# Nanobody substitutions against a Lachnospiraceae ACT domain-containing protein

The target was an ACT domain-containing protein from Lachnospiraceae.

Target sequence: MKLQDVLQKSTYSIEPGSYCVAKVTDSFDCANCFMVSKDDFETTVICKEEMMQESYLEIKKDYHLIGINVACPFYSPGFIAAISGKMALRDIPVLVVSTFSKDYFIIQGKDMDNAVLVLADLGIKRN

Starting nanobody (VHH) binder, numbered sequentially: EVQLVESGGGVVQPGGSLRLSCVASRIDLSIRKTAWYRQTPGNQRDWLATIFSLGLKLYADSVKGRFTVSRDNAKNTVYLQMNSLRPEDTALYYCRDATDDYWGQGTLVTVSS

This is the structural model for those sequences.
């Protein structure tokens, strides 16, 4: 399946609520986080803003998660690049994380309207 | 001196409707993200709906299909239209400007038979 066909058969959804990206200590309870990442120096969480009650070292608020349902999961060369490249042309910073089944674009609230327009221009419909 | 003022709360029977208003002073809601929250005593605030600057809208699953957020730019006002109200919708309702994290004082909605 060609990349354009994959894009046009893919859909997106927007996770309810607002999210934050925060640096936390190792004692932070991650049970309700959307995502946890840890390297040798820090633990980062992505979670709903209301779950962060000042138990963080650094925080960036006002993010939203756009989940992409890929028509051909695991194997779509250029899929993320097509989306992120168009976001960059609109001066939209993105973070990208993936679960087993989905790719998520993490977008600042001020950019959400324009991010949705990028997805529409690529033929990705809202589910 | 920025103010967000909610109004339109009151007492309504189950199945009824209310429209809440959030009027802003000293900030322009047409270029900002505005959200509605509600709170019951002893609980944290629950997010309900968001309207983005160009009109994208999001809703919590608990209110999707019953509540509608909208904005009147000429009046610098964001609305929450609440239909098919249930007793569990009883709460203090707040609007929030997420850009600078301003909150209103809230308007009380009571749904009782």
């Amino acid at each position: 399946m060609k990349l354009q066909d994959v894009l046009q058969k893919s859909t997106y959804s927007i996770e309810p609520g607002s999210y934050c990206v925060a640096k936390v200590t190792d004692s932070f309870d991650c049970a309700n986080c959307f995502m946890v990442s840890k390297d040798d120096f820090e633990t980062t969480v992505i979670c709903k803003e209301e779950m962060m009650q000042e138990s963080y070292l650094e925080i960036k608020k006002d993010y939203h998660l756009i989940g992409i349902n890929v028509a051909c999961p695991f194997y779509s060369p250029g899929f993320i690049a097509a989306i992120s490249g168009k976001m960059a042309l609109r001066d939209i910073p993105v973070l990208v994380v993936s679960t087993f089944s989905k790719d998520y674009f993490i977008i600042q609230g001020k950019d959400m309207d324009n991010a949705v327009l990028v997805l529409a221009d690529l033929g990705i419909k809202r589910n | 001196e920025v103010q967000l003022v909610e109004s339109g709360g009151g007492v309504v029977q189950p199945g009824g409707s209310l429209r809440l208003s959030c009027v802003a002073s000293r900030i322009d809601l047409s270029i900002r993200k505005t959200a509605w929250y509600r709170q019951t005593p002893g609980n944290q605030r629950d997010w309900l709906a968001t309207i983005f600057s160009l009109g994208l809208k999001l809703y919590a699953d608990s209110v999707k299909g019953r509540f509608t957020v909208s904005r009147d730019n000429a009046k610098n006002t964001v609305y929450l239209q609440m239909n098919s109200l249930r007793p569990e919708d009883t709460a203090l309702y707040y609007c929030r400007d997420a850009t600078d994290d301003y909150w209103g004082q809230g308007t009380l909605v009571t749904v009782s038979s």

All structures and binding outcomes described here were predicted computationally, and none was measured in an assay.

## F52W/L54F/G55V/Y59M

The first candidate changed the binder's CDR2 loop. F52 had packed against target H64, G109 and M112, while L54 lay against target D113 and hydrogen-bonded to it through the backbone. G55 and Y59 had grazed target D113 and P16, respectively. Modeling suggested that the binder lost much of its affinity relative to the starting design. No reliable complex emerged, and no single substitution could be blamed.

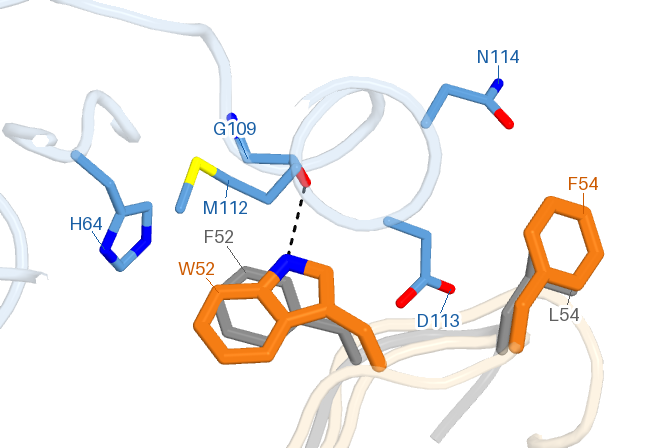
F52W and L54F near target H64, G109, M112 and D113, with old side chains gray, new ones orange and target residues blue. Throughout, dashed lines are the polar contacts of just the one model drawn; the text counts only contacts that most of the models share.

## L56F/R96F

Binder L56 in CDR2 had rested on target I14, M112 and V116, and R96 in CDR3 had formed a salt bridge with target E49. Predicted affinity for this variant decreased sharply relative to the starting design. Its placement was uncertain. Phenylalanine cannot form the salt bridge and may also have crowded the leucine's site.

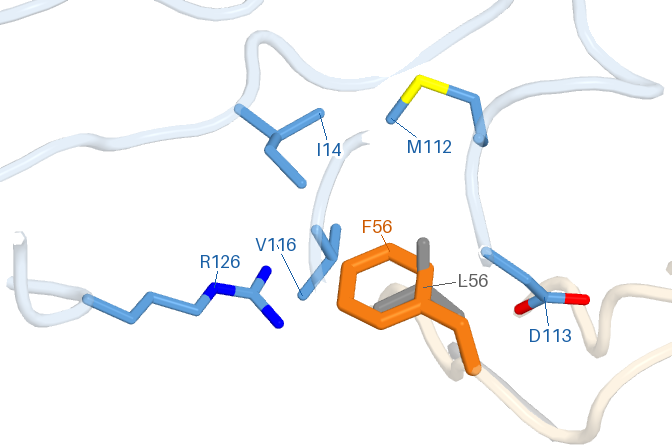
L56F beside target I14, M112, D113, V116 and R126.

## I31T/K33Y/S53P/K57T

In CDR1, binder I31 had no stable contact, whereas K33 hydrogen-bonded to target S18 and H64 and paired with target D62. In CDR2, S53 hydrogen-bonded to target D113 and K57 brushed target R126. The binder bearing these substitutions was predicted to engage the target far less tightly than the starting design. No binding mode was well defined, possibly because polar contacts were disrupted in both loops.

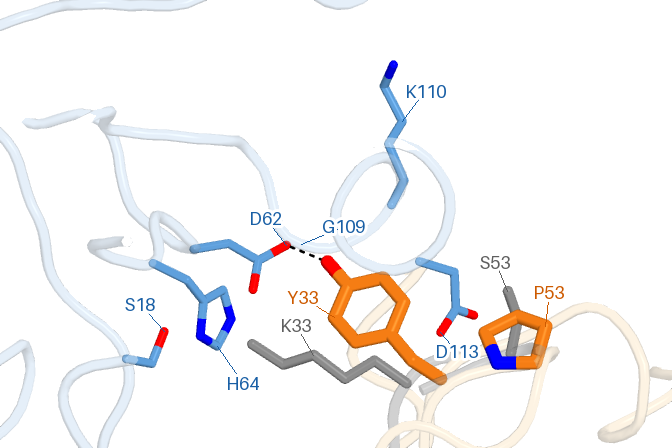
K33Y and S53P with target S18, D62, H64 and D113.

## G55P

Binder G55 in CDR2 had made only glancing contact with target D113. Proline left the modeled hold on the target much looser than that of the starting design. The complex could not be placed reliably, perhaps because this version of the loop could not accommodate proline's restricted backbone.

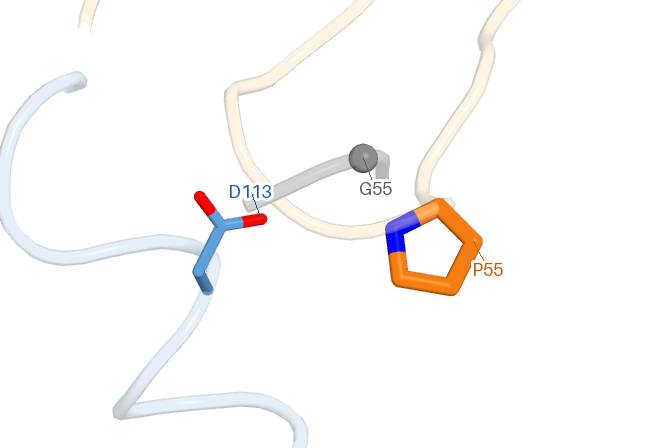
G55P next to target D113.

## G55S/L58P/R96K/A98Y

Binder L58 in CDR2 had leaned on target I14, and R96 had paired with target E49. G55 and the CDR3 residue A98 had skimmed target D113 and D62, respectively. This variant's computed binding was far weaker than that of the starting design. Without a dependable structure, loop distortion could not be distinguished from crowding or a weakened salt bridge.

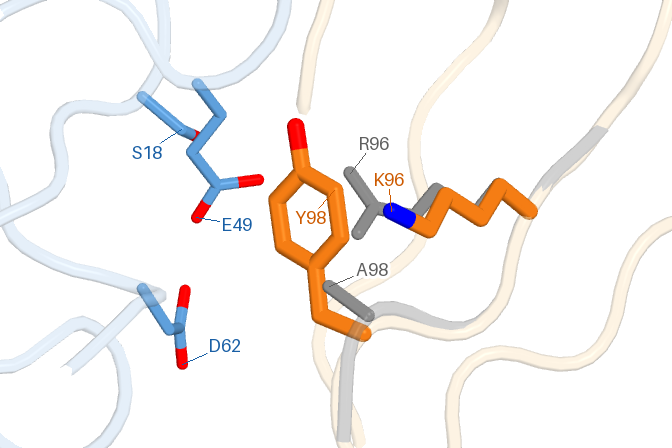
A98Y and R96K, overlaid on the earlier design's pose, with target S18, E49 and D62.

## F52K

The ring of binder F52 had sat against target H64, G109 and M112. The F52K substitution greatly reduced predicted affinity. No clear pose remained, suggesting that a flexible, charged side chain was a poor replacement for a ring on this largely uncharged patch.

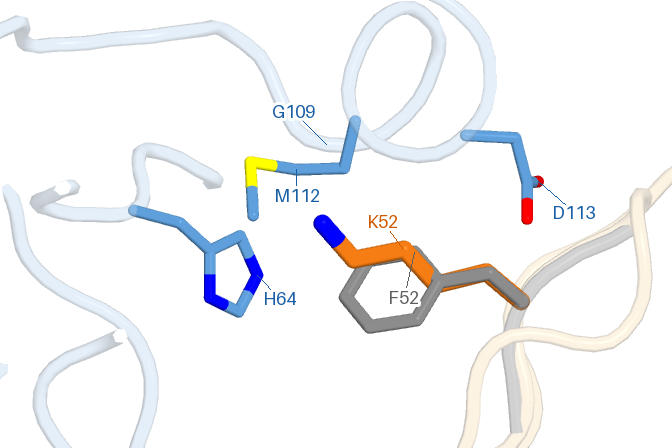
F52K, overlaid on the earlier design's pose, with target H64, G109, M112 and D113.

## L54N

Binder L54 had met target D113 through packing and a backbone hydrogen bond. Modeling suggested that, with asparagine here, the binder lost considerable affinity. The pose was unresolved, and the earlier contacts did not explain the loss, since asparagine could in principle keep the backbone bond.

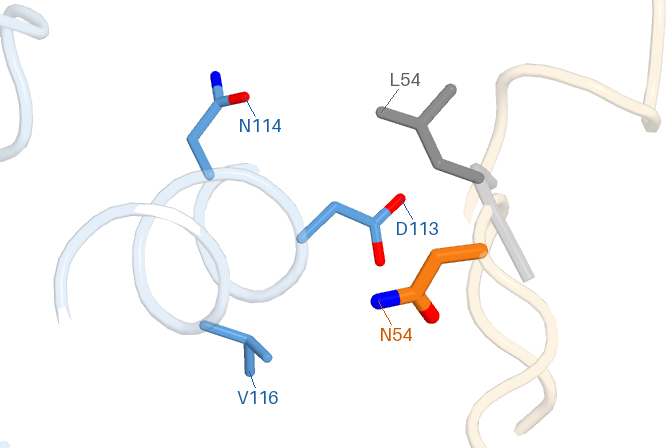
L54N near target D113, N114 and V116.

## L54A

The same binder leucine, lying against target D113, was next shortened to alanine. Predicted affinity roughly matched that of the starting design, which remained the best design so far. A54 kept both the backbone bond and the packing, so leucine's bulk appeared dispensable.

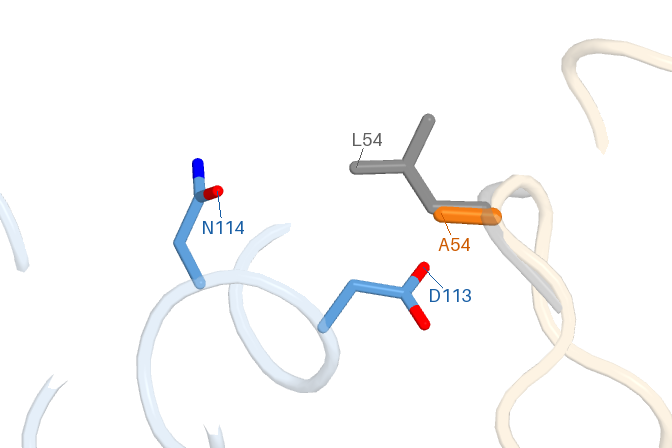
L54A near target D113 and N114.

## L54G/G55P/L58S/A98G

Binder L54 and L58 had packed against target D113 and I14, respectively, while G55 and A98 lay at the fringes of target D113 and D62. The binder bearing all four substitutions was predicted to engage the target more tightly than the starting design, and it became the best design so far.

G54 kept the backbone bond, and P55, S58 and G98 touched the target only lightly. Elsewhere, binder K33 gained packing against target H64, binder L56 against target D113, and binder D101 formed a salt bridge with target K61. Binder S53 lost one hydrogen bond to target D113. G55P had been harmful alone, so a flexible glycine next door may have accommodated the proline, although no substitution could be credited individually.

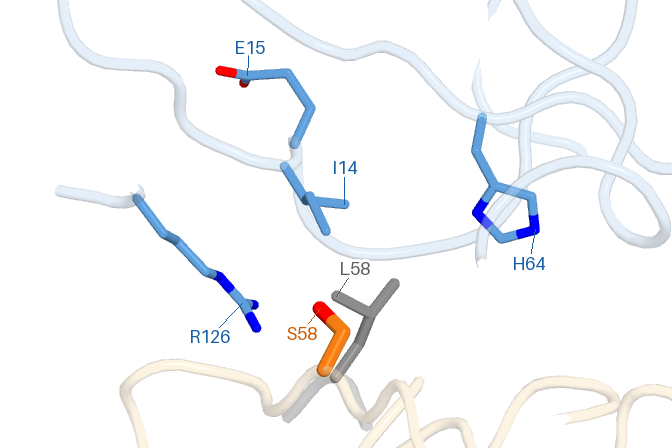
L58S with target I14, E15, H64 and R126.

## G54P

Binder G54 had hydrogen-bonded to target D113 through its backbone. G54P left the predicted hold much looser than that of the best design so far. No trustworthy pose was obtained. Proline lacks a backbone amide hydrogen, so it probably removed that bond, and consecutive prolines may have distorted the turn.

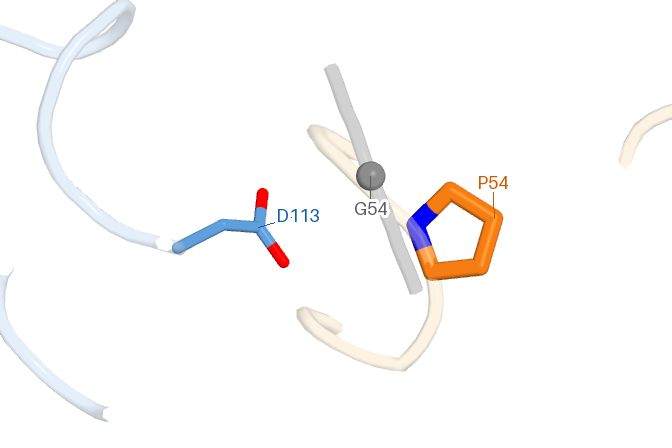
G54P, overlaid on the earlier design's pose, with target D113.

## K33T

Binder K33 in CDR1 had reached target S18, D62 and H64. The threonine variant's computed binding was stronger than that of the best design so far, and K33T was carried forward. T33 packed against target D62 and hydrogen-bonded to it. A short polar side chain may have fitted better than lysine, even though a salt bridge was lost and binder D101 now lay near the like-charged target E49.

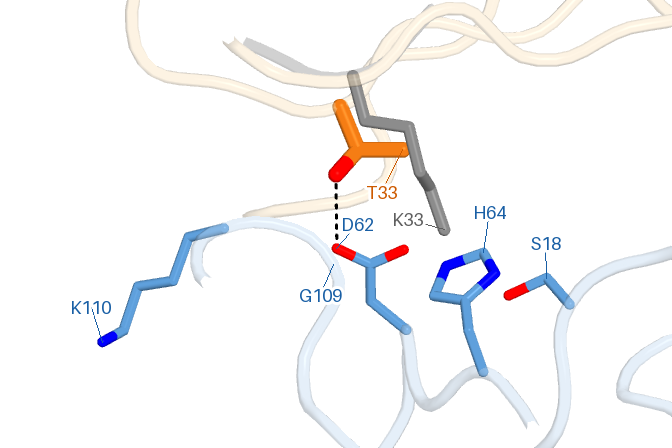
K33T with target S18, D62 and H64.

## F52W/G54S

Binder F52 had covered target H64, G109 and M112, and G54 had bonded to target D113. The substitutions were about neutral for predicted affinity and were not kept. W52 additionally reached target I14, and S54 added packing and a hydrogen bond to target D113. Binder L56, however, lost its contacts with that aspartate, which may have offset the gains.

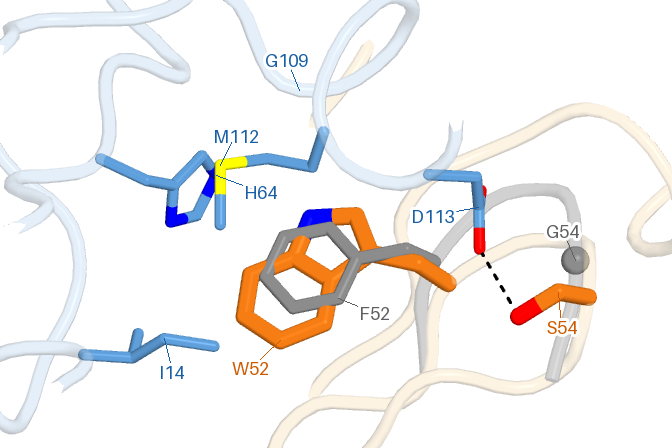
F52W and G54S with target I14, H64, G109, M112 and D113.

## T33Y/S53Q/R96W/G98N

Binder T33 had bonded to target D62, which binder G98 only grazed. The backbone of binder S53 had bonded to target D113, and binder R96 had paired with target E49. Modeling suggested that this candidate lost a great deal of affinity against the best design so far. Its pose was uncertain, plausibly because bulky rings replaced two partners of acidic target residues.

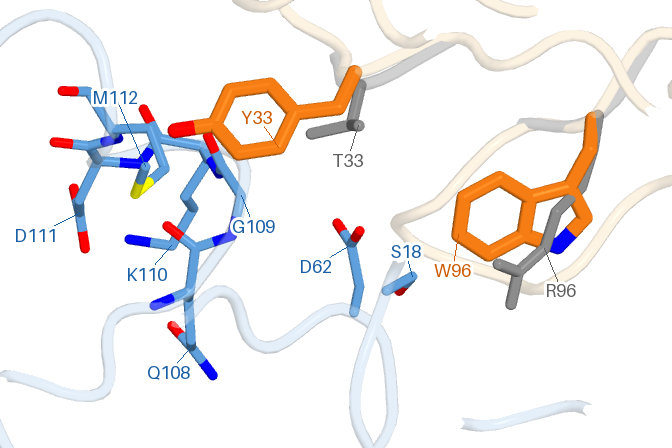
T33Y and R96W, overlaid on the earlier design's pose, with target S18, D62 and Q108 through M112.

## T50D/P55L

In CDR2, binder T50 had made no persistent contact, and P55 had brushed target D113. Predicted affinity fell steeply relative to the best design so far. No reliable complex formed, and the sparse earlier contacts did not explain why, though a change in loop shape was possible.

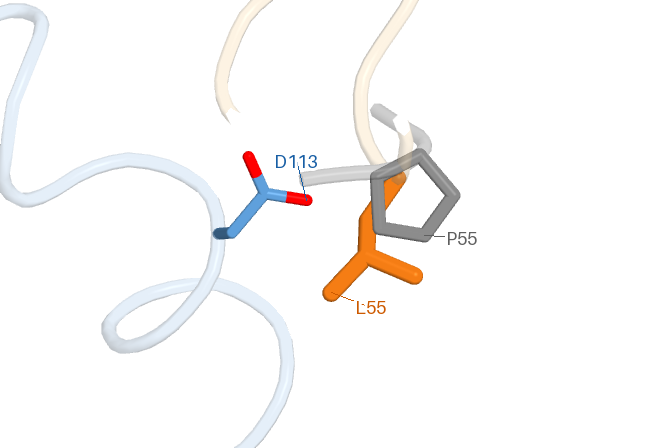
P55L, overlaid on the earlier design's pose, with target D113.

## D28N

Binder D28 in CDR1 had no lasting contact with the target. The binder bearing D28N was expected to engage about as tightly as the best design so far, and the substitution was not adopted. N28 likewise stayed clear of the target, so the charge here probably mattered little.

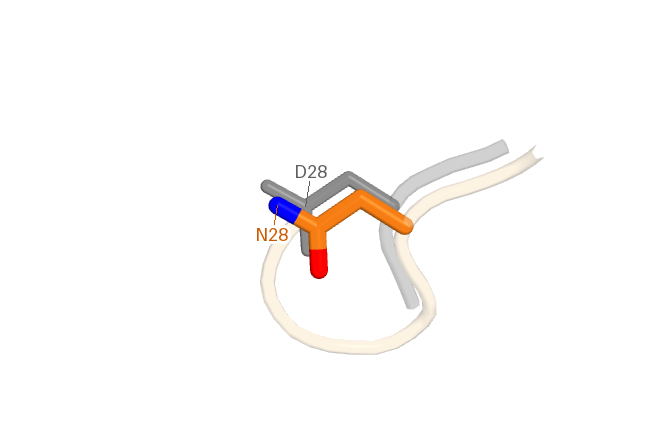
D28N, with no target residue close enough to be drawn.

## F52L/L56D

Binder F52 had packed against target H64, G109 and M112, and binder L56 against target I14, M112, D113 and V116. The pair left the modeled hold far looser than that of the best design so far. The binder had no well-defined position. Aspartate probably suited neither the hydrophobic patch nor nearby target D113, and losing the ring may have added to the cost.

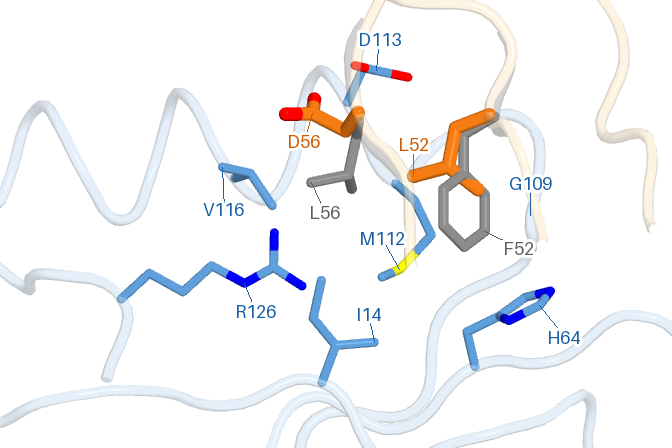
L56D and F52L, overlaid on the earlier design's pose, with target I14, H64, M112, D113 and V116.

## S30G/F52Y

Binder S30 in CDR1 had no stable contact, while F52 lay on target H64, G109 and M112. This variant's predicted binding was stronger than that of the best design so far, and both substitutions were carried forward. Y52 preserved the packing and added a hydrogen bond to target H64, while G30 remained unengaged. The new bond offered a plausible explanation, but an effect of glycine on CDR1 could not be excluded.

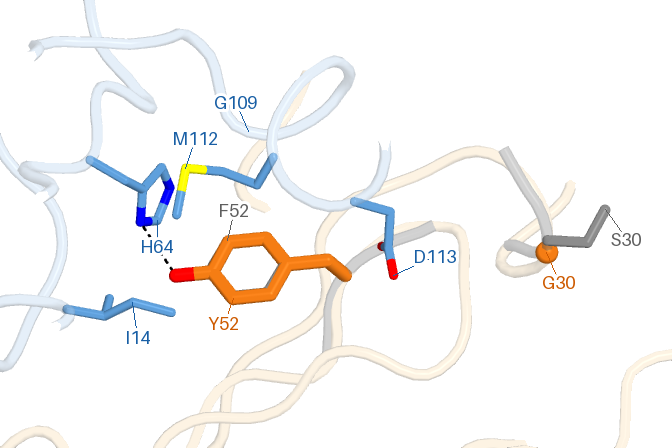
F52Y and S30G with target I14, H64, G109, M112 and D113.

## G98Y

Binder G98 in CDR3 had scarcely reached target D62. The G98Y substitution reduced predicted affinity and was not kept. Y98 packed against target G17, S18, D62 and H64, and binder Y37 gained contact with target E50, but binder T33 lost its hydrogen bond and packing with target D62. The ring apparently displaced an interaction worth more than the added surface.

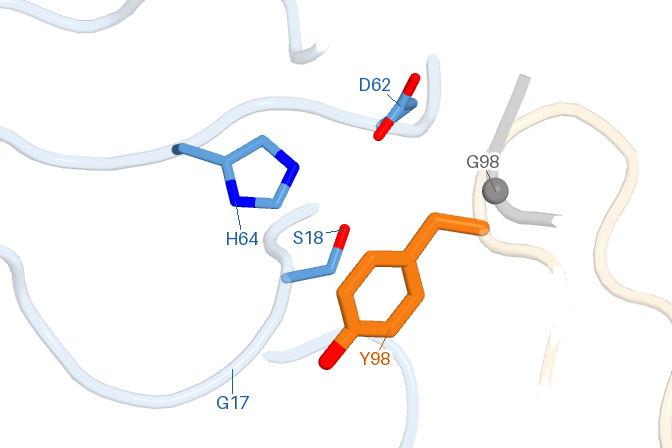
G98Y with target G17, S18, D62 and H64.

## Y52N/S53D/P55H/K57D

In CDR2, binder Y52 had packed against and bonded to target H64, and the backbone of binder K57 by now bonded to target R126. Binder S53 had lightly touched target K110 and D113, and binder P55 the latter alone. Modeling suggested that the binder lost much of its affinity, so the best design so far stood. No credible pose emerged. Loss of the ring, added negative charge near target D113 and an altered turn could each have contributed.

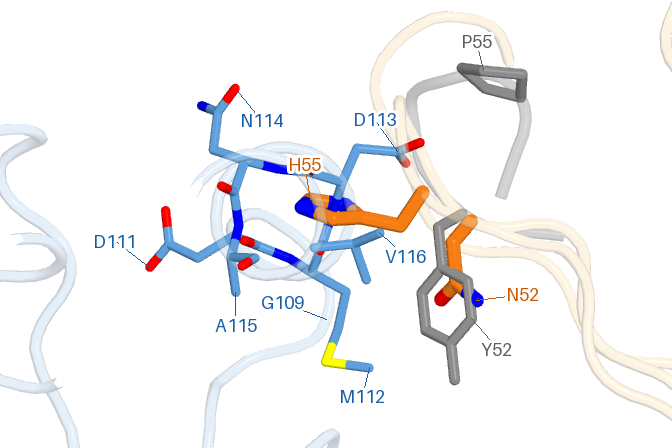
Y52N and P55H, overlaid on the earlier design's pose, with target G109, M112, D113 and V116.

## S30G/K33T/F52Y/L54G/G55P/L58S/A98G

The best design overall combined these substitutions. It was predicted to bind far better than the starting design, with a confidently modeled interface.

Final sequence: EVQLVESGGGVVQPGGSLRLSCVASRIDLGIRTTAWYRQTPGNQRDWLATIYSGPLKSYADSVKGRFTVSRDNAKNTVYLQMNSLRPEDTALYYCRDGTDDYWGQGTLVTVSS

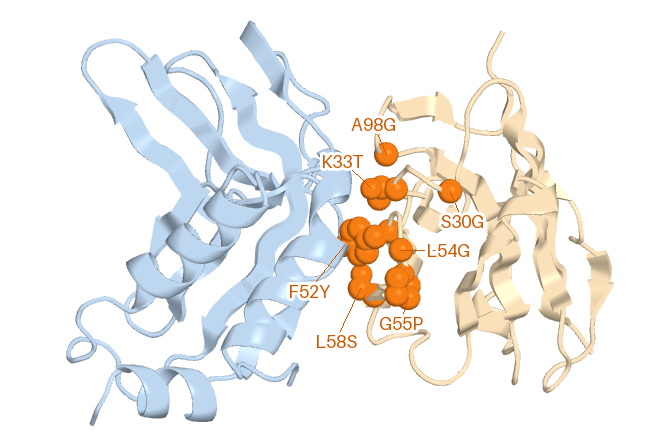
The whole final complex, with the target pale blue, the binder pale orange and side chains that differ from the start as orange spheres.

The predictions favored an interface centered on binder CDR2. Position 52 suited an aromatic ring against target H64, G109 and M112, with tyrosine adding a hydrogen bond. Binder L56 covered the hydrophobic target residues I14, M112 and V116, while the backbones of binder 54 and 56 bonded to target D113 and that of binder 57 to target R126. Position 54 accepted glycine, alanine, serine or leucine in the backgrounds tried, and P55 was favored only alongside G54, S58 and G98.

Around this core, the predictions favored a short polar threonine at binder 33 facing target D62, with a small residue at binder 98 leaving it room. Binder framework W47 rested on target P16 and G17, and binder R96 and D101 paired with target E49 and K61, respectively, although none of these three was varied alone. Single substitutions argued against lysine at binder 52, asparagine or proline at 54, proline at 55 in the starting loop and tyrosine at 98. Combined substitutions argued, less directly, against tyrosine at 33 and against replacing L56 or R96.